This site asks a binder to cover a greasy patch of leucine and phenylalanine side chains, spread over neighbouring helices, while also accommodating the acidic and basic residues around its rim. The target is a retrotransposon gag domain-containing protein from Austropuccinia psidii MF-1.

Target sequence: MGQALLREVPKLKEWPHFSGEGEYDHVEFIRGIEMIKEDFELLDRLVTARFKTLFTRSAHRWYIKLIQGHGHQSWTWWKTQIINKRANDACRFKVEKAFESAKFSADKDKSLPLFFQQKDRLTALYPDISEFMIHSRILRQFGCDLEHAVKSRTT

The starting design is a three-helix minibinder of 90 residues: MSRLEELSLEEIREDIEKAAKVFRENLERARRLYEEALREAERSGSEADRAAAEAFRRQAERAKALLDLFLKIFGKQFGEIVERRRREAR

The predicted pose of the binder on its target:
């Protein structure tokens, strides 16, 4: 039970929501939760009980997977998980950019080392991806890059 | 990328061959499309159907050229790795 409050706790629709899809979404969510928690002197369980509704889109799927392995947890623990999720997403974005920007070439890059680097990148992005899908995706990039290089020489 | 240097020569060769199989499957699919389009053009006598068959023939040629290029590049680079590792294994 929370402490006595002078003001009515905001309705659930007035709480911050976390989608996991904005660059600073986690900062705004944490700030909003801490403001409400402090202003209304809420116990952690009263705050975390609302999370099922507050986490939306990709953050909702992440939340569901996370709670399957854990019982009730403090707000500090949840803040750490949210921050770590954002760090993992930023790392993922860097890997995605590296994968898409890579170019196969017969003349300039060592295609075999790049091929295995691209396999590692895809495996990191999609841990359950099949080897067939890995090869198919990389070979499409290889084909597109080499066809582009041939067209550039004729232009 | 240190992962390539951590793989055995057999693992590297197997991955190259699995990747080449994807190109071979694409080539066989393109050849089947050409054969079907050619049969339809012969059945119909239509100029449009013959143009479609010609387009599929070119697609099969591109698929073959890409497979050949993949094997040439990756075969050469694999051979270089084999030679280097044999020198280092003494």
């Amino acid at each position: 039970m929370g402490q006595a409050l002078l003001r009515e706790v905001p309705k659930l629709k007035e709480w911050p929501h976390f989608s996991g899809e904005g660059e600073y979404d986690h900062v705004e969510f944490i700030r909003g939760i801490e403001m409400i928690k402090e202003d209304f002197e809420l116990l952690d369980r009263l705050v975390t009980a609302r999370f099922k509704t507050l986490f939306t889109r990709s953050a909702h799927r992440w939340y569901i997977k996370l709670i399957q392995g854990h019982g009730h947890q403090s707000w500090t623990w949840w803040k750490t998980q949210i921050i770590n999720k954002r760090a993992n997403d930023a790392c993922r974005f860097k890997v995605e950019k590296a994968f898409e920007s890579a170019k196969f070439s017969a003349d300039k890059d060592k295609s075999l080392p790049l091929f295995f680097q691209q396999k590692d990148r895809l495996t990191a992005l999609y841990p359950d991806i099949s080897e067939f899908m890995i090869h198919s995706r990389i070979l499409r990039q290889f084909g597109c890059d080499l066809e582009h290089a041939v067209k550039s020489r004729t232009t | 990328m240190s992962r390539l240097e951590e793989l055995s020569l057999e693992e590297i060769r197997e991955d190259i061959e699995k990747a080449a199989k994807v190109f071979r499957e694409n080539l066989e699919r393109a050849r089947r499309l050409y054969e079907e389009a050619l049969r339809e053009a012969e059945r119909s006598g239509s100029e449009a159907d013959r143009a479609a068959a010609e387009a599929f023939r070119r697609q099969a040629e591109r698929a073959k050229a890409l497979l050949d290029l993949f094997l040439k590049i990756f075969g050469k680079q694999f051979g270089e790795i084999v030679e280097r590792r044999r020198r280092e294994a003494r």

Nothing here is measured in a laboratory: the structures are computed, and each effect is judged by how a prediction model rates the interface. Each variant is made from, and compared with, the best design so far, called the template. Swaps always refer to binder residues.

At the start, binder L4, L7 and I12 gather around target F116, and binder A19, V22 and F23 lie against target L139. From helix 3, F70, I73 and F74 converge on target F142.

## Variant 1

I73->K + Q77->R is far less likely to bind, by the model. In the template, I73 rests on target A106 and F142, and Q77 hydrogen bonds to the backbone of target S111 and L112. The variant has no reliable placement. Burying a lysine and pointing an arginine at backbone amides could both be costly, but their effects cannot be separated.

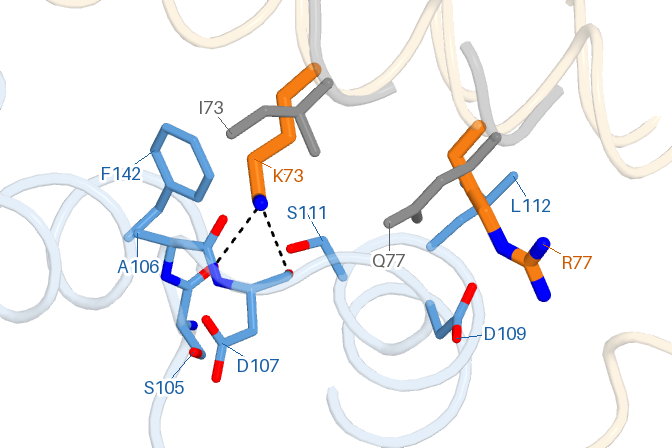
I73->K + Q77->R near target A106, S111, L112 and F142, with old side chains in gray, new ones in orange and target residues in blue. Each close-up shows one of several predicted models, with close polar atoms joined by dashes; some don't hold up in repeat predictions, and the text doesn't count them.

## Variant 2

K18->D + Q77->E comes out ahead in the prediction and becomes the template. In helix 2, D18 gives up a salt bridge to target E131 and only grazes H135. E77 retains the glutamine's backbone hydrogen bonds and adds one to target K110. Target S111 and L112 begin a helix, where exposed amides generally welcome a carboxylate. That may outweigh repulsion from target D109, although neither swap is tested alone here.

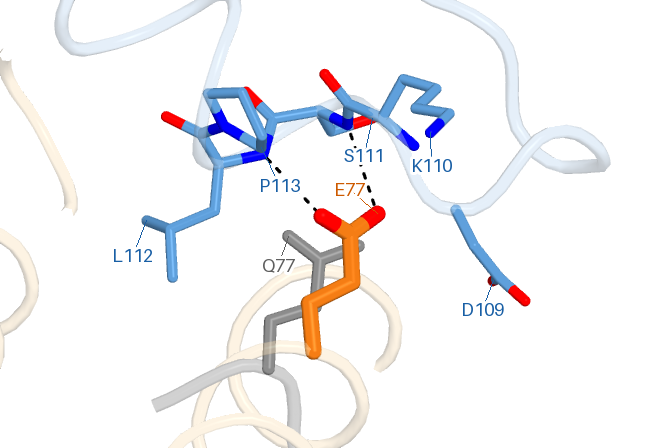
Q77->E beside target D109, K110, S111 and L112.

## Variant 3

With F23->L, predicted binding is stronger, and the swap is carried forward. This helix 2 residue keeps its contact with target L139 but no longer reaches F142. Elsewhere, binder A65 gains target V150 and R153, and binder D15 settles against target K119, while binder L66 leaves target G143 and V150. The smaller side chain may let the helices seat differently.

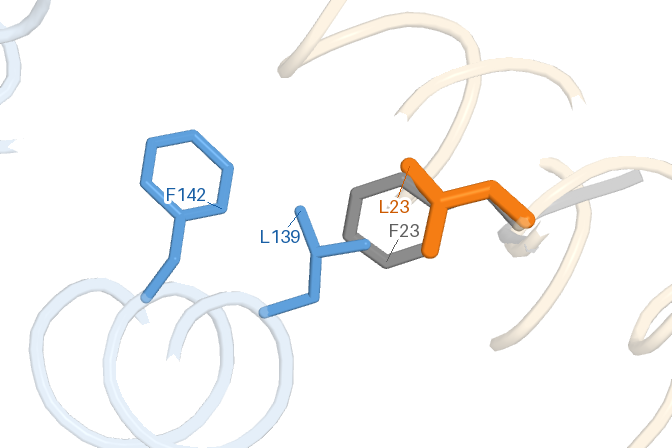
F23->L next to target L139 and F142.

## Variant 4

M1->L + K76->L is predicted to be damaging and is dropped. The terminal methionine only brushes target Q117, whereas K76 in helix 3 forms a salt bridge with target D109. Neither leucine holds a lasting contact, and binder A65 and L69 lose some packing. The lost charge pair is a possible cause, but it is not isolated.

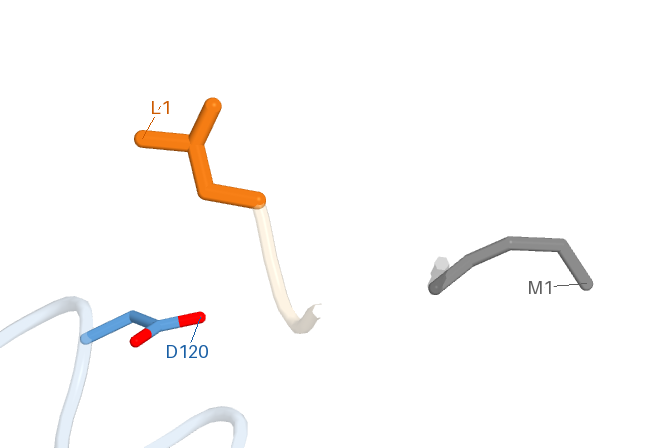
M1->L with target D120, the old binder laid onto the new pose.

## Variant 5

I12->T + A19->M falls far behind in the prediction. Both sit in helix 2. T12 still touches target F116, and M19 adds target L139 to the alanine's contacts with F115 and H135. However, binder R3 loses its salt bridge to target D120, and binder L4 loses target L112. Extra bulk at 19 or polarity at 12 may disturb how helix 1 sits.

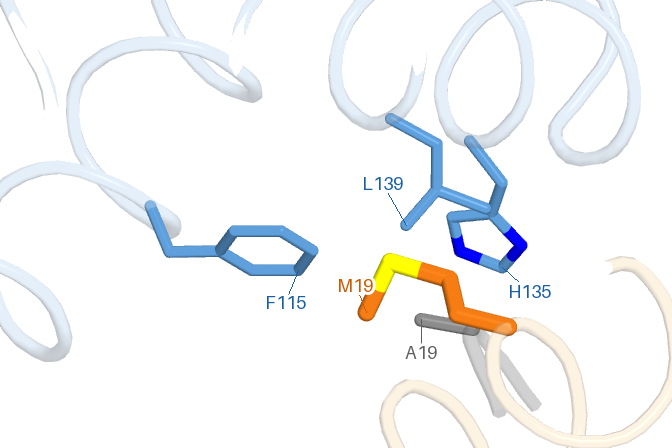
A19->M among target F115, H135 and L139.

## Variant 6

E25->K is predicted to be tolerated, with no clear gain, so the template stays. Either side chain at this helix 2 position merely skims target F132, which probably explains why reversing the charge matters so little.

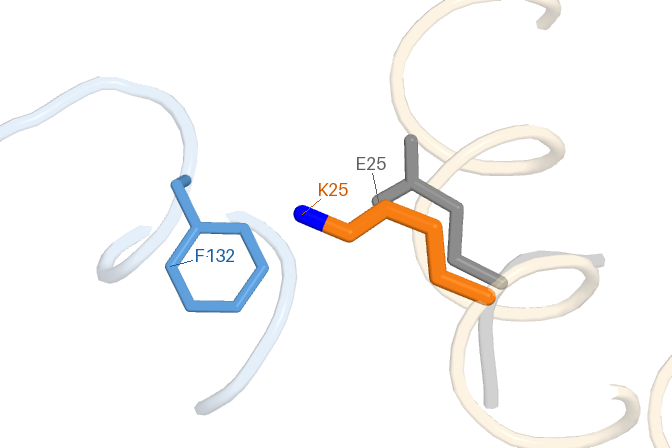
E25->K near target F132.

## Variant 7

Predicted binding is much weaker with L69->F. The helix 3 leucine fits against target L146, A149 and R153, and the ring keeps these while also reaching F142. Meanwhile, binder R62 loses its salt bridge to target E147, and binder D15 no longer packs against target K119. The ring may be too bulky, shifting the binder at the expense of other contacts.

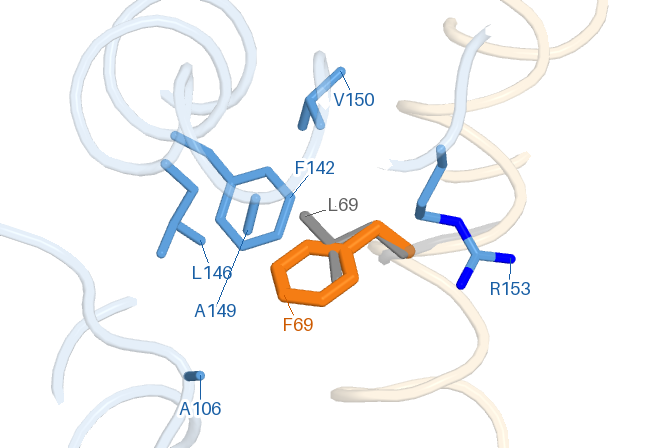
L69->F among target F142, L146, A149 and R153.

## Variant 8

A19->T + R62->Q is predicted to be severely damaging. In the template, A19 lies against target F115 and H135, while R62 in helix 3 pairs with target E147 and touches V150. The model cannot place the variant with confidence. Both replacements of A19 accompany large losses, suggesting limited room there, but each comes with a second swap.

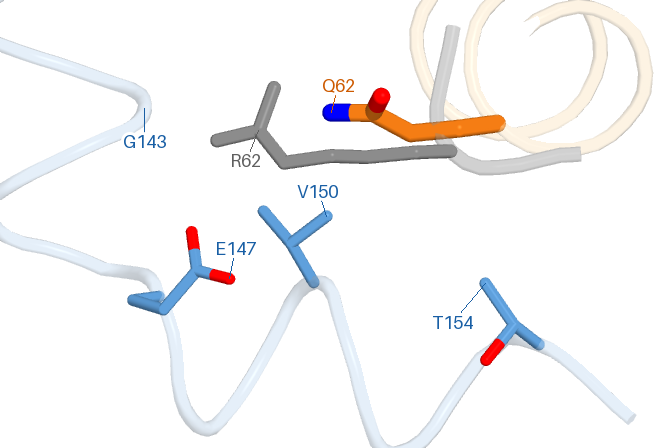
R62->Q near target E147 and V150, the variant laid onto the earlier design's pose.

## Variant 9

L23->M is less likely to bind, by the model. Methionine touches target L139 just as leucine does, and binder E61 gains a contact with target T155. The contacts do not explain the decline, and leucine stays.

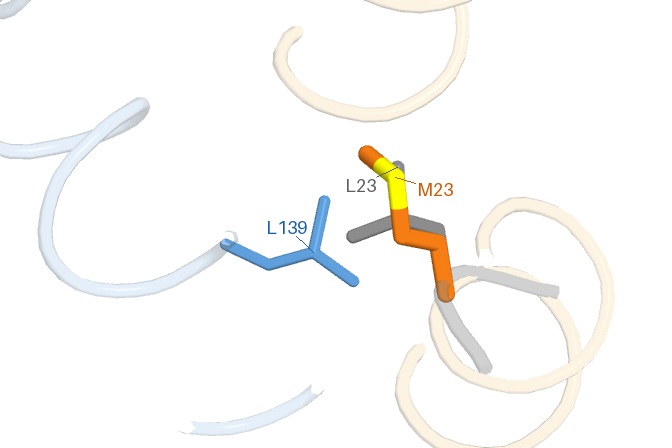
L23->M beside target L139.

## Variant 10

I16->F + I73->V comes out far behind in the prediction. In the template, I16 of helix 2 covers target L112, and I73 meets target A106 and F142. No dependable pose emerges for the variant. Crowding at 16 and a gap at 73 are both plausible causes.

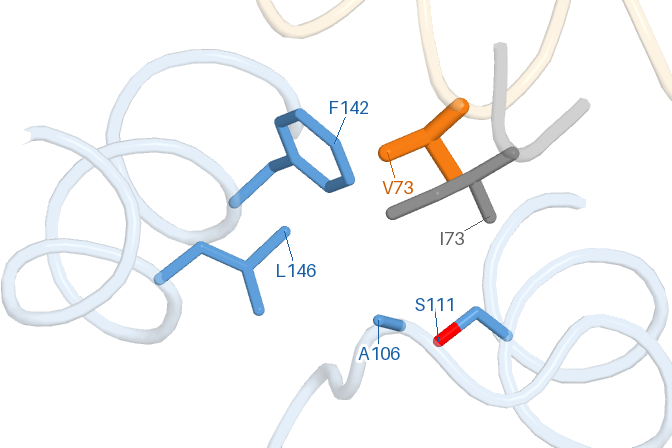
I73->V near target A106, S111, F142 and L146.

## Variant 11

For R3->M + F74->H, predicted binding is far weaker. The swaps remove the arginine that pairs helix 1 with target D120 and the ring that nestles among target S111, L112, F115 and F142. The new contacts are unknown because the pose is uncertain. A polar histidine probably suits that hydrophobic pocket poorly, though the lost charge may also contribute.

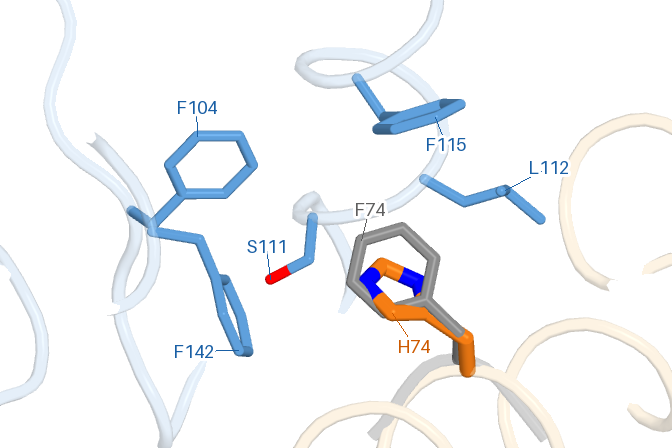
F74->H among target S111, L112, F115 and F142, the variant laid onto the earlier design's pose.

## Variant 12

D15->E + K72->E is predicted to be advantageous, and both swaps enter the template. In helix 2, the longer E15 keeps the salt bridge to target K119 and adds a hydrogen bond to H135, though binder I12 loses target F116. In helix 3, E72 replaces a like-charge encounter with target R153 by a salt bridge. Either polar gain, or both, could account for the result.

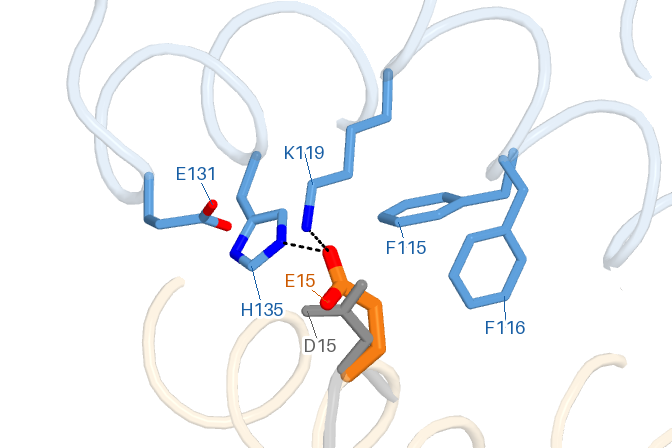
D15->E with target F116, K119, E131 and H135.

## Variant 13

L66->I + K76->R comes out about level in the prediction and is not adopted. On helix 3, I66 adds target G143 and V150 to the leucine's contact with F142. R76 forms a salt bridge to target D109, which K76 does not hold in this template. These added contacts bring no evident benefit.

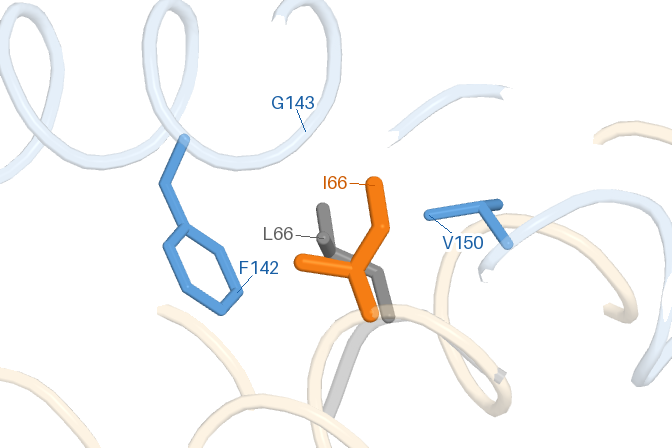
L66->I beside target F142, G143 and V150.

## Variant 14

L23->F, a return to the starting residue, makes predicted binding weaker. The ring regains target F142 alongside L139, and the contact with target V150 passes from binder A65 back to L66. This partly reverses the changes of variant 3, supporting the inference that position 23 influences how helix 3 sits.

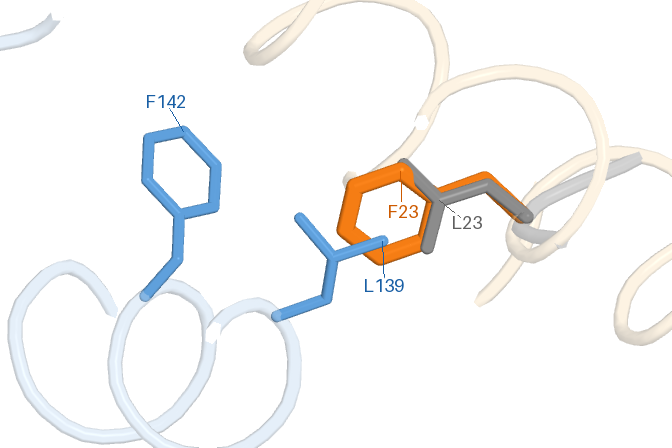
L23->F next to target L139 and F142.

## Variant 15

L7->I + D18->K is about as likely to bind as the template, by the model, and is not kept. Loop residue 7 touches target F116 either way, while K18 recovers its salt bridge to target E131 and its packing against H135. The lack of change hints that the gain in variant 2 owes more to E77 than to D18.

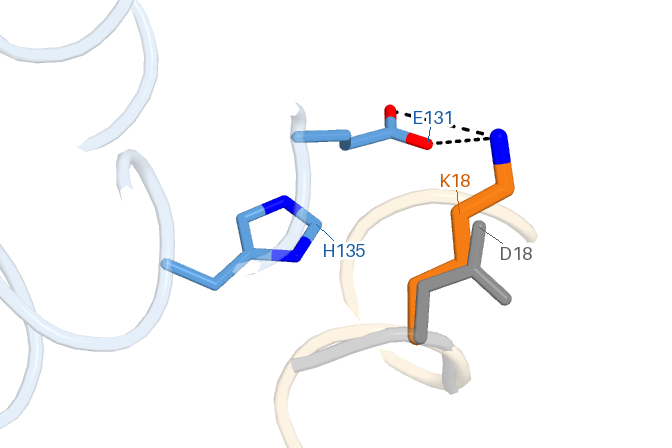
D18->K near target E131 and H135.

## The final design and what the target favors

The best design is variant 12, which comes out far ahead of the start in the prediction and has a confidently modelled interface. It carries D15->E + K18->D + F23->L + K72->E + Q77->E.

Final sequence: MSRLEELSLEEIREEIEDAAKVLRENLERARRLYEEALREAERSGSEADRAAAEAFRRQAERAKALLDLFLEIFGKEFGEIVERRRREAR

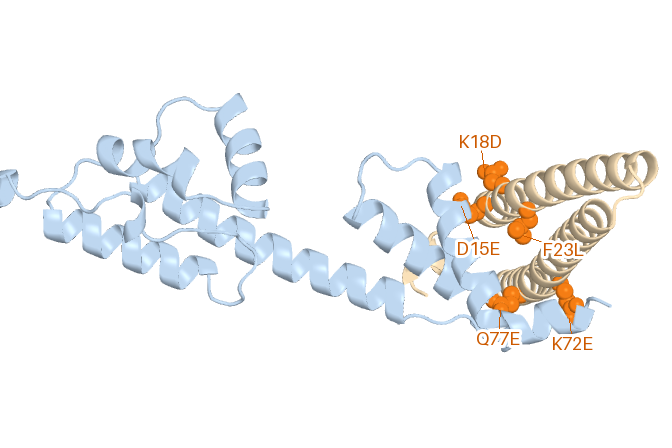
The final complex, with the target in pale blue, the binder in pale orange and side chains that differ from the start as orange spheres.

The predictions favor a hydrophobic centre of closely matched size. Binder L66, L69, F70, I73 and F74 surround target F142; binder I12 and I16 cover target L112; and binder L4 and L7 cover target F116. Single swaps favor leucine over phenylalanine at binder positions 23 and 69, and over methionine at 23. Paired swaps suggest, less firmly, keeping alanine at 19, isoleucine at 12, 16 and 73, and phenylalanine at 74.

At the rim, the favored design places E77 against the target backbone at K110 to L112, E15 by target K119 and H135, and E72 opposite target R153. It keeps R3 and R62 paired with target D120 and E147, while binder positions 18 and 25 appear to accept either charge. The changes to avoid, by the model, are extra bulk or polar groups in the hydrophobic centre, even when a larger side chain touches more of the target.